A two-helix minibinder against a bacterial OsmC family protein

An arginine projects from a lysine-rich helix on the target, a bacterial OsmC family protein, near a histidine-bearing loop and a strand. The starting 74-residue binder laid two helices across this surface. None of these binders was made or assayed, so all structures and binding effects are predictions.

Target: MITSKITYNGELRTTCEHIRSGDSFKTDAPTDNNGLGQAFSPTDTVATALGSCMLTMMGIKANSLQIDLTDSSVEITKHMAPDPRRIIKIEANLSLPSAISDKHRKILIRIANTCPVLHSLHPDIEKIITFSWVR

Starting binder: GELTEEQLEQLERVYSQMTSVARNSEIVFQAFAEDEEKDEEYYEEFYQAYRYFRREFEYLREKFLDILEEAENQ

Structure prediction before any mutation:
């Protein structure tokens, strides 16, 4: 089964359709690569997927621990290098509820590492992951 | 030969990447060490983390050595 269909809309924009659900999103080239920067760039989606994946894995574990992670967030900073143009570093700053016990904080830190996006990223990409228990 | 400026910059980047992997692994494995409930899922996660960080270090070690070998052959 096909996962997604991507259509080039012209002007360096695409529509990305998830076939099973029918949900979609758009991309635009970044301003430093001939685009208008009015949506995620393709490499933005890669970096953002890391944050989304970590929160998803932590959410699954939190449910089993009866912890509510609603409104937790990740701030992603993507860094590009030339030659070849590529992601060289992703900073991921997680903000999580302060009411979580030290025991559970340690479990959630472990689980972020089981994220399949993290495991699929090229090892040449530097990953800087920070956990803040401030919500 | 001698290291070019570009090769030195490459080695510095690889060293920075290795430092980040070490920091991340320290945080993760300290969380494993401090967990009091070591069930089957715990050990599966431990092994998965171990394989991940091992792969990261091995890749970076090989990259570091490849740059040095290139310099030796120029």
């Amino acid at each position: 089964m096909i996962t997604s269909k991507i259509t080039y809309n012209g002007e360096l924009r695409t529509t990305c359709e998830h076939i099973r659900s029918g949900d979609s999103f758009k991309t635009d080239a970044p301003t430093d690569n001939n685009g208008l920067g009015q949506a995620f760039s393709p490499t933005d989606t890669v970096a953002t997927a890391l944050g989304s994946c970590m929160l998803t894995m932590m959410g699954i574990k939190a449910n089993s621990l009866q912890i509510d992670l609603t409104d937790s967030s990740v701030e992603i900073t993507k860094h590009m290098a030339p030659d070849p143009r590529r992601i060289i570093k992703i900073e991921a700053n997680l903000s999580l509820p302060s009411a979580i016990s030290d025991k559970h904080r340690k479990i959630l830190i472990r689980i972020a590492n089981t994220c399949p996006v993290l495991h699929s990223l090229h090892p040449d990409i530097e990953k800087i992951i920070t956990f803040s228990w401030v919500r | 030969g001698e290291l070019t400026e570009e090769q030195l910059e490459q080695l510095e980047r690889v060293y920075s990447q290795m430092t980040s992997v070490a920091r991340n692994s320290e945080i993760v494995f300290q969380a494993f060490a401090e967990d009091e409930e070591k069930d089957e899922e715990y050990y599966e996660e431990f092994y998965q983390a171990y394989r991940y960080f091992r792969r990261e270090f091995e890749y970076l070690r090989e990259k570091f050595l490849d740059i040095l070998e290139e310099a030796e052959n120029q």

The starting design served as the current lead until a variant displaced it. Mutations below are always in the binder, and their contact partners are in the target.

Ala31→Tyr + Arg55→Asn was predicted to diminish binding, and no reliable pose emerged. Ala31, on the first helix, had nestled against the target's Lys106 and Arg110, while Arg55, on the second, hydrogen-bonded to the His119 backbone. Crowding by the ring or the shorter reach of asparagine could have been responsible.

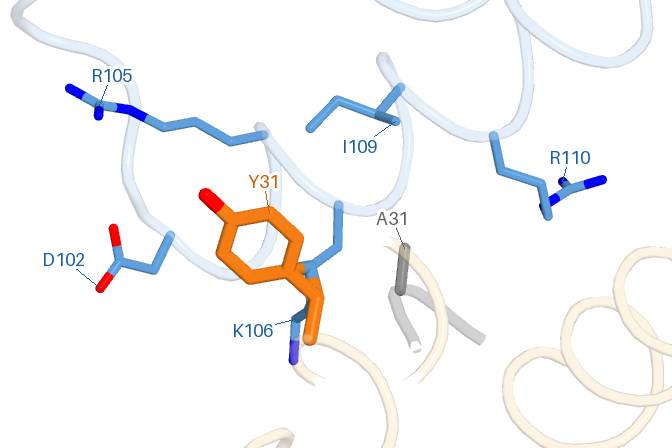
Ala31→Tyr near the target's Lys106 and Arg110, with the old side chain gray, the new one orange and target residues blue. Throughout, dashed lines are the polar contacts of just the one model drawn; the text counts only contacts that most of the models share.

Predicted affinity decreased with Ser20→Phe + Tyr42→Lys + Glu45→Asp + Leu60→Phe, and the binder's placement became uncertain. Ser20 had hydrogen-bonded to the target's Glu126, which phenylalanine cannot do. Tyr42 and Glu45 had both engaged Arg110, where lysine might be repelled and aspartate fall short. Leu60 had no steady partner.

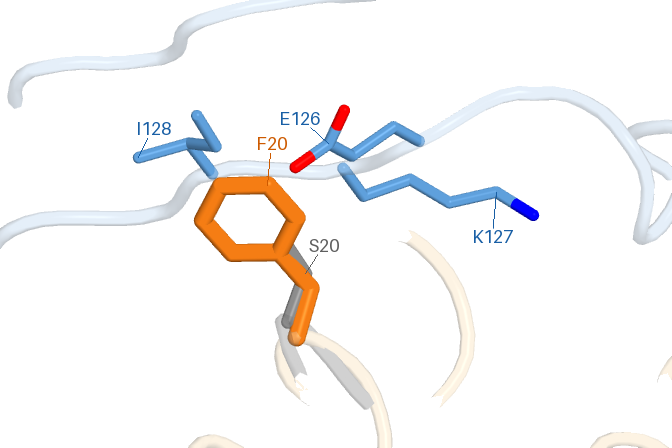
Ser20→Phe, overlaid on the earlier pose, beside the target's Glu126, Lys127 and Ile128.

Asn24→Tyr + Ala31→Thr + Phe32→Glu + Arg55→Pro was predicted to bind worse, with no dependable pose. The mutations put at risk Asn24's hydrogen bond to the target's Lys127 backbone and the packing of Ala31 and Phe32 on Arg110. Proline may also have disrupted the second helix.

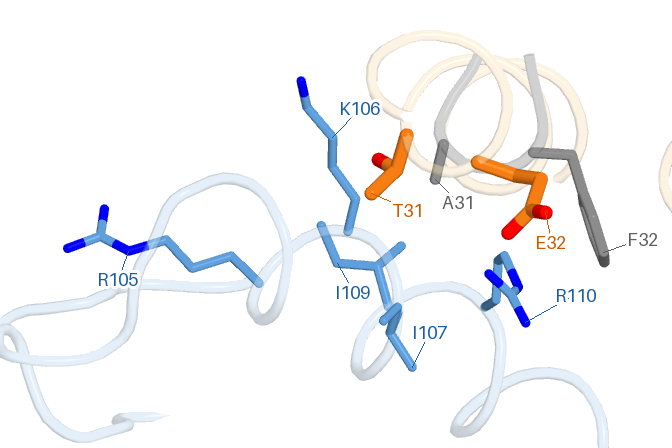
Ala31→Thr and Phe32→Glu, overlaid on the earlier pose, near the target's Lys106 and Arg110.

For Glu56→Arg + Lys63→His, the predicted effect was negative and the docking unresolved. These second-helix residues had formed salt bridges with the target's Lys127 and Asp124, respectively. Arginine would bring like charge toward Lys127, and a mostly neutral histidine would be a poor partner for Asp124.

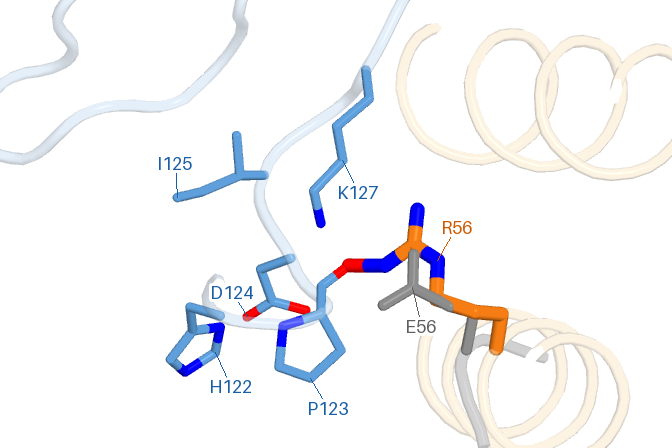
Glu56→Arg near the target's Pro123 and Lys127.

Ser20→Glu was predicted to destabilize the complex, which could no longer be modelled convincingly. It replaced the hydroxyl bonded to the target's Glu126 with a longer, negatively charged group. Together with the phenylalanine variant, this suggested a site suited to a small hydrogen-bond donor.

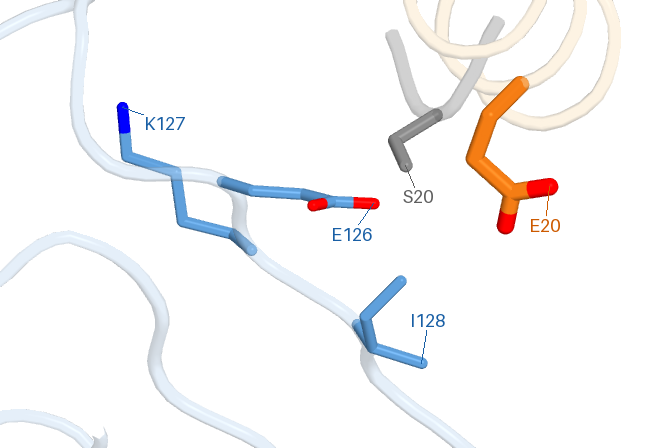
Ser20→Glu beside the target's Glu126, Lys127 and Ile128.

With Gln17→Asn, predicted affinity increased greatly, and the variant became the current lead. On the first helix, glutamine had hydrogen-bonded to the side chain and backbone of the target's Asp124. Asparagine bonded to the backbones of both Pro123 and Asp124 and rested against Glu126, while the binder's Ile27 gained contact with Ile109. The shorter amide probably fitted the loop backbone better and let the helix settle.

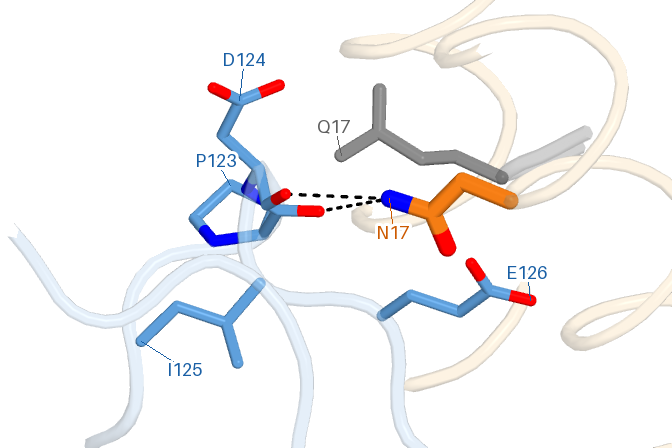
Gln17→Asn beside the target's Pro123, Asp124 and Glu126.

Glu6→Lys was predicted to diminish binding. Neither side chain, near the start of the first helix, touched the target consistently, so the contacts offered no explanation.

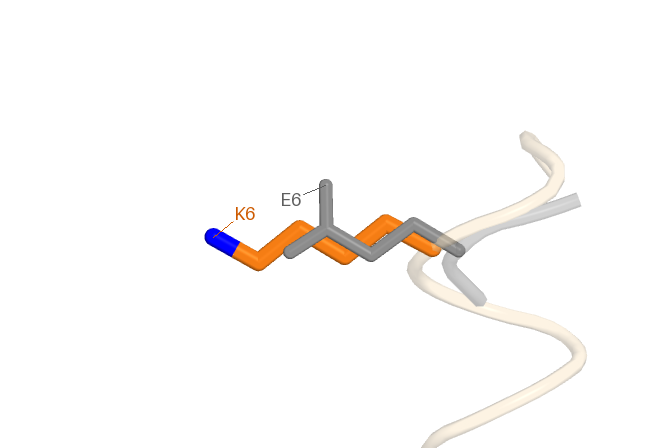
Glu6→Lys, with no target residue close enough to be drawn.

Glu34→Val + Asp35→Gly left predicted affinity essentially unchanged and was not kept. At the end of the first helix, valine still leaned on the target's Lys106 but lost the salt bridge, and glycine in the loop gave up the one to Arg110. The binder's Gln48 also left His119. New hydrogen bonds, from the binder's Arg23 to Thr130 and its Ala31 backbone to Arg110, may have compensated.

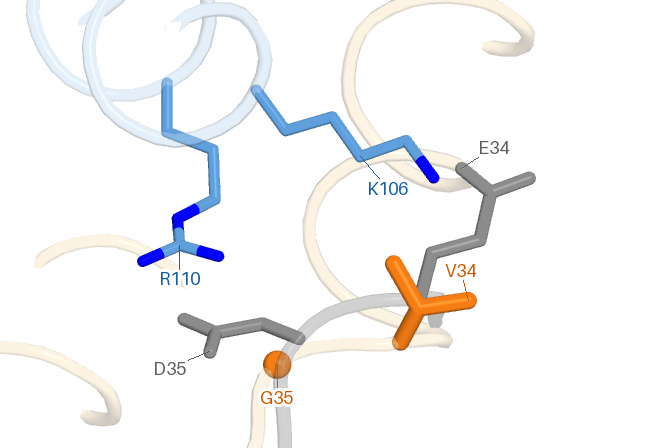
Glu34→Val and Asp35→Gly near the target's Lys106 and Arg110.

Gln48→Ile + Ala49→Leu was predicted to boost binding and became the current lead. Midway along the second helix, Gln48 had hydrogen-bonded to the target's Thr114 backbone and packed on Thr114 and His119, whereas isoleucine only brushed His119. Leucine, however, pressed against Asn113 and Thr114, where alanine had just grazed Asn113. The binder's Phe53 lost Asn113, and its Arg23 bonded to Thr130. Fuller packing at position 49 may have helped, but neither mutation was tried alone.

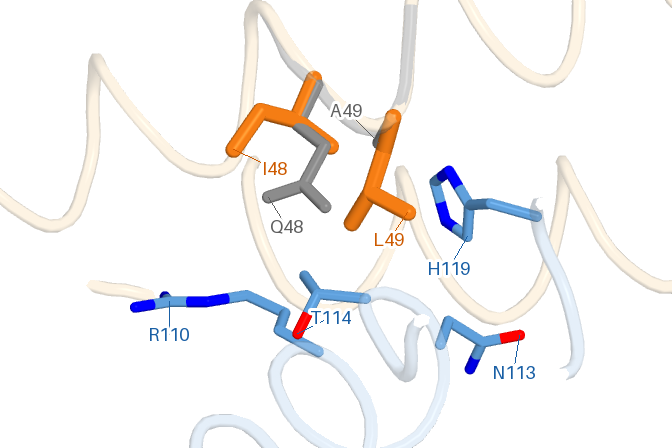
Gln48→Ile and Ala49→Leu near the target's Asn113, Thr114 and His119.

Ala31→Glu + Glu56→Trp was predicted to bind far worse, leaving no credible pose. Glutamate might have complemented the target's Lys106 and Arg110, but it needed more room than alanine. Tryptophan added considerable bulk where Glu56 had met Pro123 and Lys127. Either could have obstructed docking.

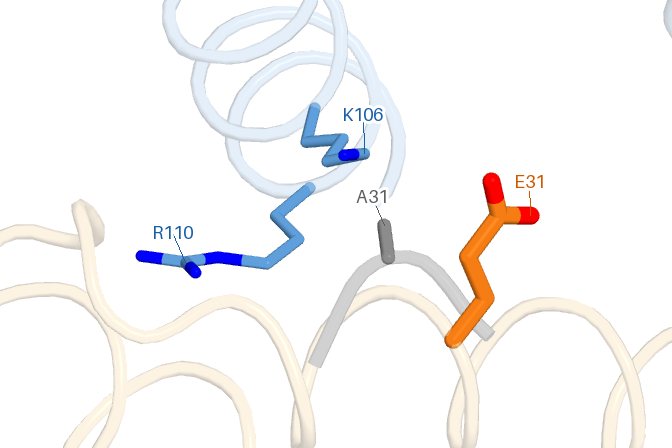
Ala31→Glu, overlaid on the earlier pose, near the target's Lys106 and Arg110.

The predicted effect of Glu56→Asn + Glu72→Ala was neutral, and the current lead stayed. Asparagine lost the salt bridge and only skimmed the target's Pro123 and Lys127, while position 72 remained out of contact. The binder's Tyr59 traded packing on His122 for a hydrogen bond to Asp124. The bridge thus seemed dispensable, so any harm from arginine or tryptophan here more likely reflected bulk or positive charge.

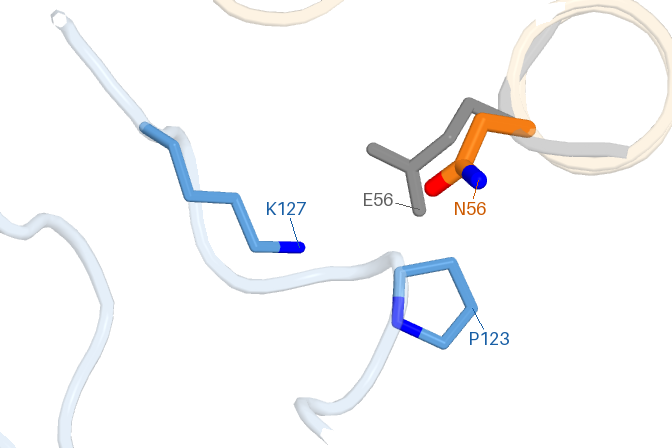
Glu56→Asn near the target's Pro123 and Lys127.

Ser20→Thr + Asp35→Ser + Leu49→Ser + Glu56→Asn was predicted to stabilize the complex, and all four mutations were carried forward. Threonine kept the hydrogen bond to the target's Glu126 and, with its extra methyl, also reached Ile128. Ser35 replaced the Arg110 salt bridge with a hydrogen bond, Ser49 exchanged leucine's packing for a hydrogen bond to Asn113, and Asn56 lay against Pro123 without bridging to Lys127. The binder's Ala31 shifted from Arg110 to Ile109, and its Glu45 gained packing on Ile111 and Thr114. Small polar side chains may have allowed a closer fit, though no one mutation could be credited.

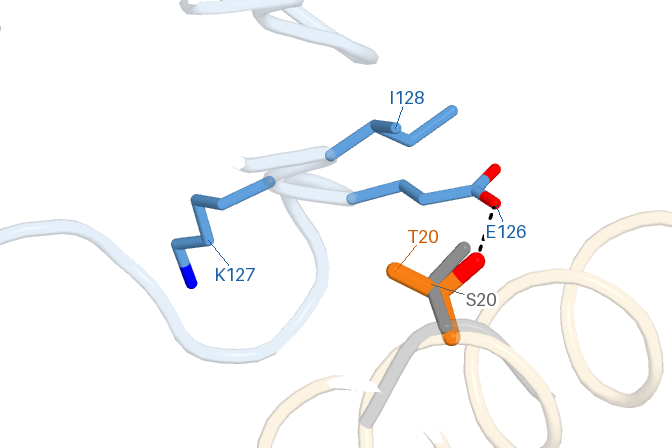
Ser20→Thr beside the target's Glu126, Lys127 and Ile128.

Predicted affinity decreased sharply with Leu3→Pro + Ile27→Thr, and no pose could be trusted. Leu3, near the N-terminus, had no steady partner, and Ile27 had only lightly touched the target's Ile109, Ile129 and Phe131. Threonine may have been too polar for that hydrophobic patch, but such slight contacts hardly explained so large a drop.

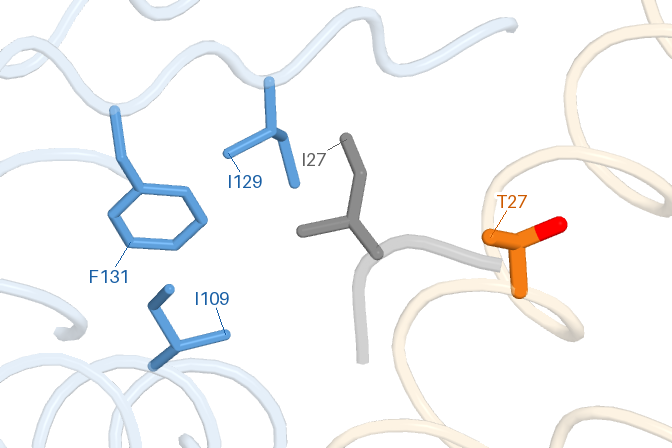
Ile27→Thr, overlaid on the earlier pose, near the target's Ile109, Ile129 and Phe131.

Ser25→Ala + Glu45→Gln + Ile48→Gln + Ser49→Ala was predicted to bind worse. Gln45 hydrogen-bonded to the target's Arg110 but lost glutamate's salt bridges to it and to Lys61, along with packing on Ile111. Ala49 could not hydrogen-bond to Asn113. Gln48 packed on Thr114 and His119 as Ile48 now did, and position 25 made no steady contact, leaving the changes at 45 and 49 as the likelier causes.

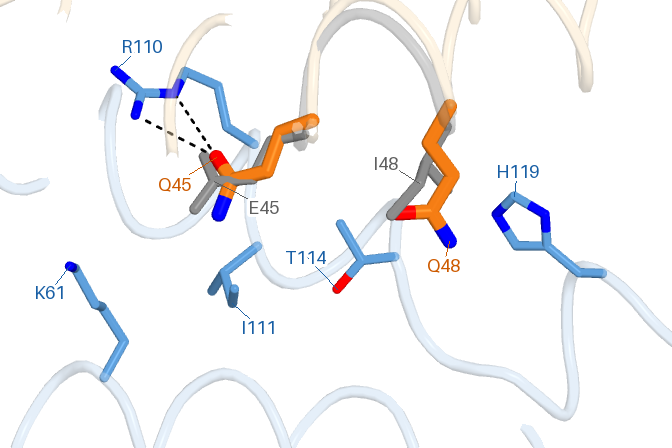
Glu45→Gln and Ile48→Gln near the target's Lys61, Arg110, Thr114 and His119.

For Tyr42→Arg, the predicted effect was strongly negative. Tyrosine, early in the second helix, had been only grazing the target's Arg110, but arginine placed a positive charge close to both Arg110 and Lys61. Three neighboring contacts disappeared: the binder's Ala31 with Ile109, its Ser35 with Arg110 and its Glu45 with Lys61. Repulsion probably loosened the whole region, consistent with the earlier variant carrying lysine here.

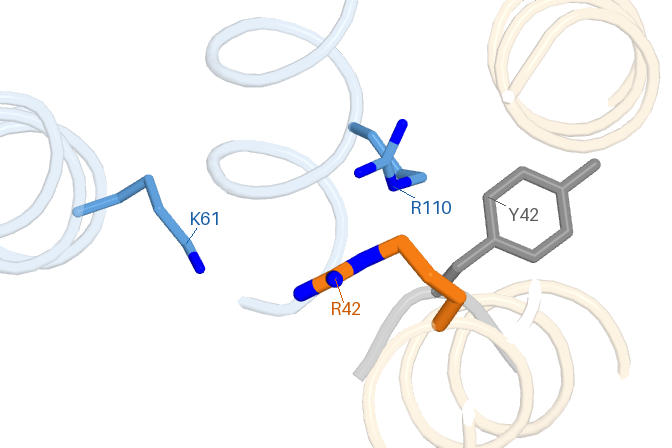
Tyr42→Arg near the target's Lys61 and Arg110.

Val28→Tyr + Glu34→Thr + Glu36→Tyr + Lys63→Glu was predicted to destabilize the complex severely, with no clear binding mode. Val28 had sat against the target's Asn113, where a ring might not fit, and Lys63 had paired with Asp124, which glutamate would repel. Threonine removed the Lys106 salt bridge, a loss tolerated earlier, and Glu36 had no steady partner.

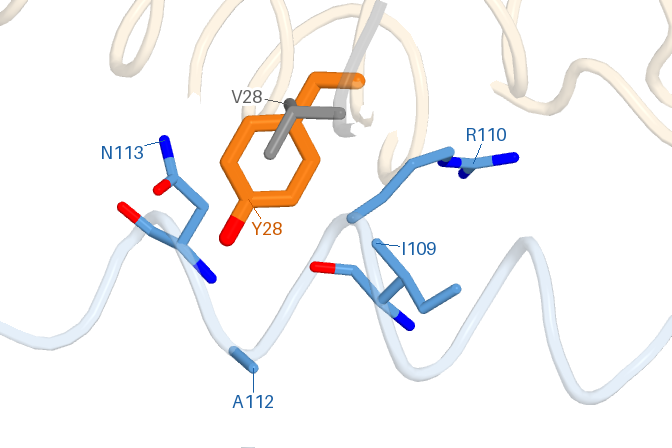
Val28→Tyr, overlaid on the earlier pose, near the target's Ile109, Arg110 and Asn113.

Phe32→Met + Glu36→Tyr + Tyr52→Asn + Tyr59→Trp was predicted to diminish binding greatly, and the pose was again uncertain. Besides the noncontacting loop position, it altered three aromatic contacts: Phe32 on the target's Arg110, Tyr52 on Leu118 and His119, and Tyr59 on His122, Pro123 and Asp124. Asparagine would cover much less surface and tryptophan might crowd the loop, but their effects could not be separated.

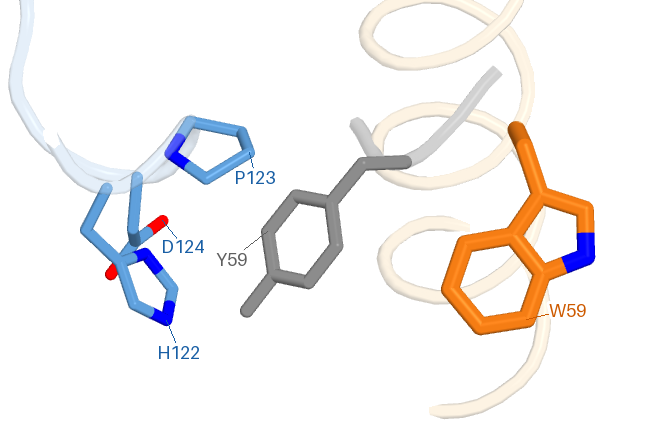
Tyr59→Trp, overlaid on the earlier pose, near the target's His122, Pro123 and Asp124.

The best design overall carried Gln17→Asn + Ser20→Thr + Asp35→Ser + Gln48→Ile + Ala49→Ser + Glu56→Asn. It was predicted to bind far better than the starting binder, with a confidently modelled interface.

Final binder: GELTEEQLEQLERVYSNMTTVARNSEIVFQAFAESEEKDEEYYEEFYISYRYFRRNFEYLREKFLDILEEAENQ

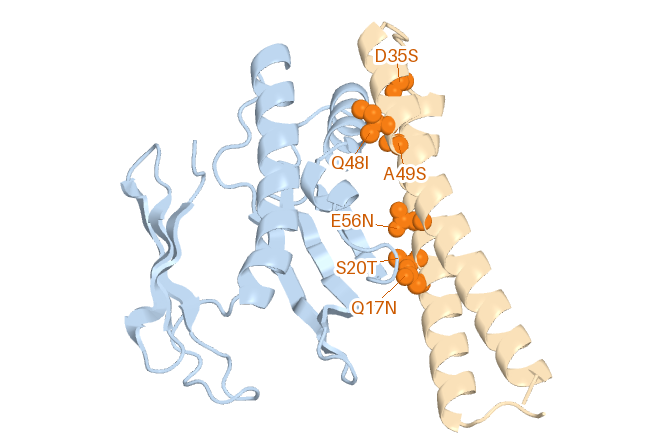
The final complex, with the target pale blue, the binder pale orange and side chains that differ from the start as orange spheres.

Along the target's loop and strand, the predictions favored compact polar binder residues: above all asparagine at 17 for the Pro123 and Asp124 backbone, and a small hydroxyl at 20 for Glu126. Around the target's Lys61 and Arg110, they favored glutamate at binder position 45 and no positive charge at 42. The best design also offered Ser49 to the target's Asn113, while its salt bridges from positions 34, 35 and 56 in earlier leads had appeared individually negotiable.

With less certainty, since these positions changed only in combination, the predictions favored keeping the binder's Ile27, Val28 and Ala31 hydrophobic and no larger, its Phe32, Tyr52 and Tyr59 as aromatic packing surfaces, Asn24 at the target's strand and Lys63 opposite the target's Asp124. The changes to avoid were like charge facing the target's Arg110 or Glu126, and added bulk at binder positions 20, 28, 31 and 56.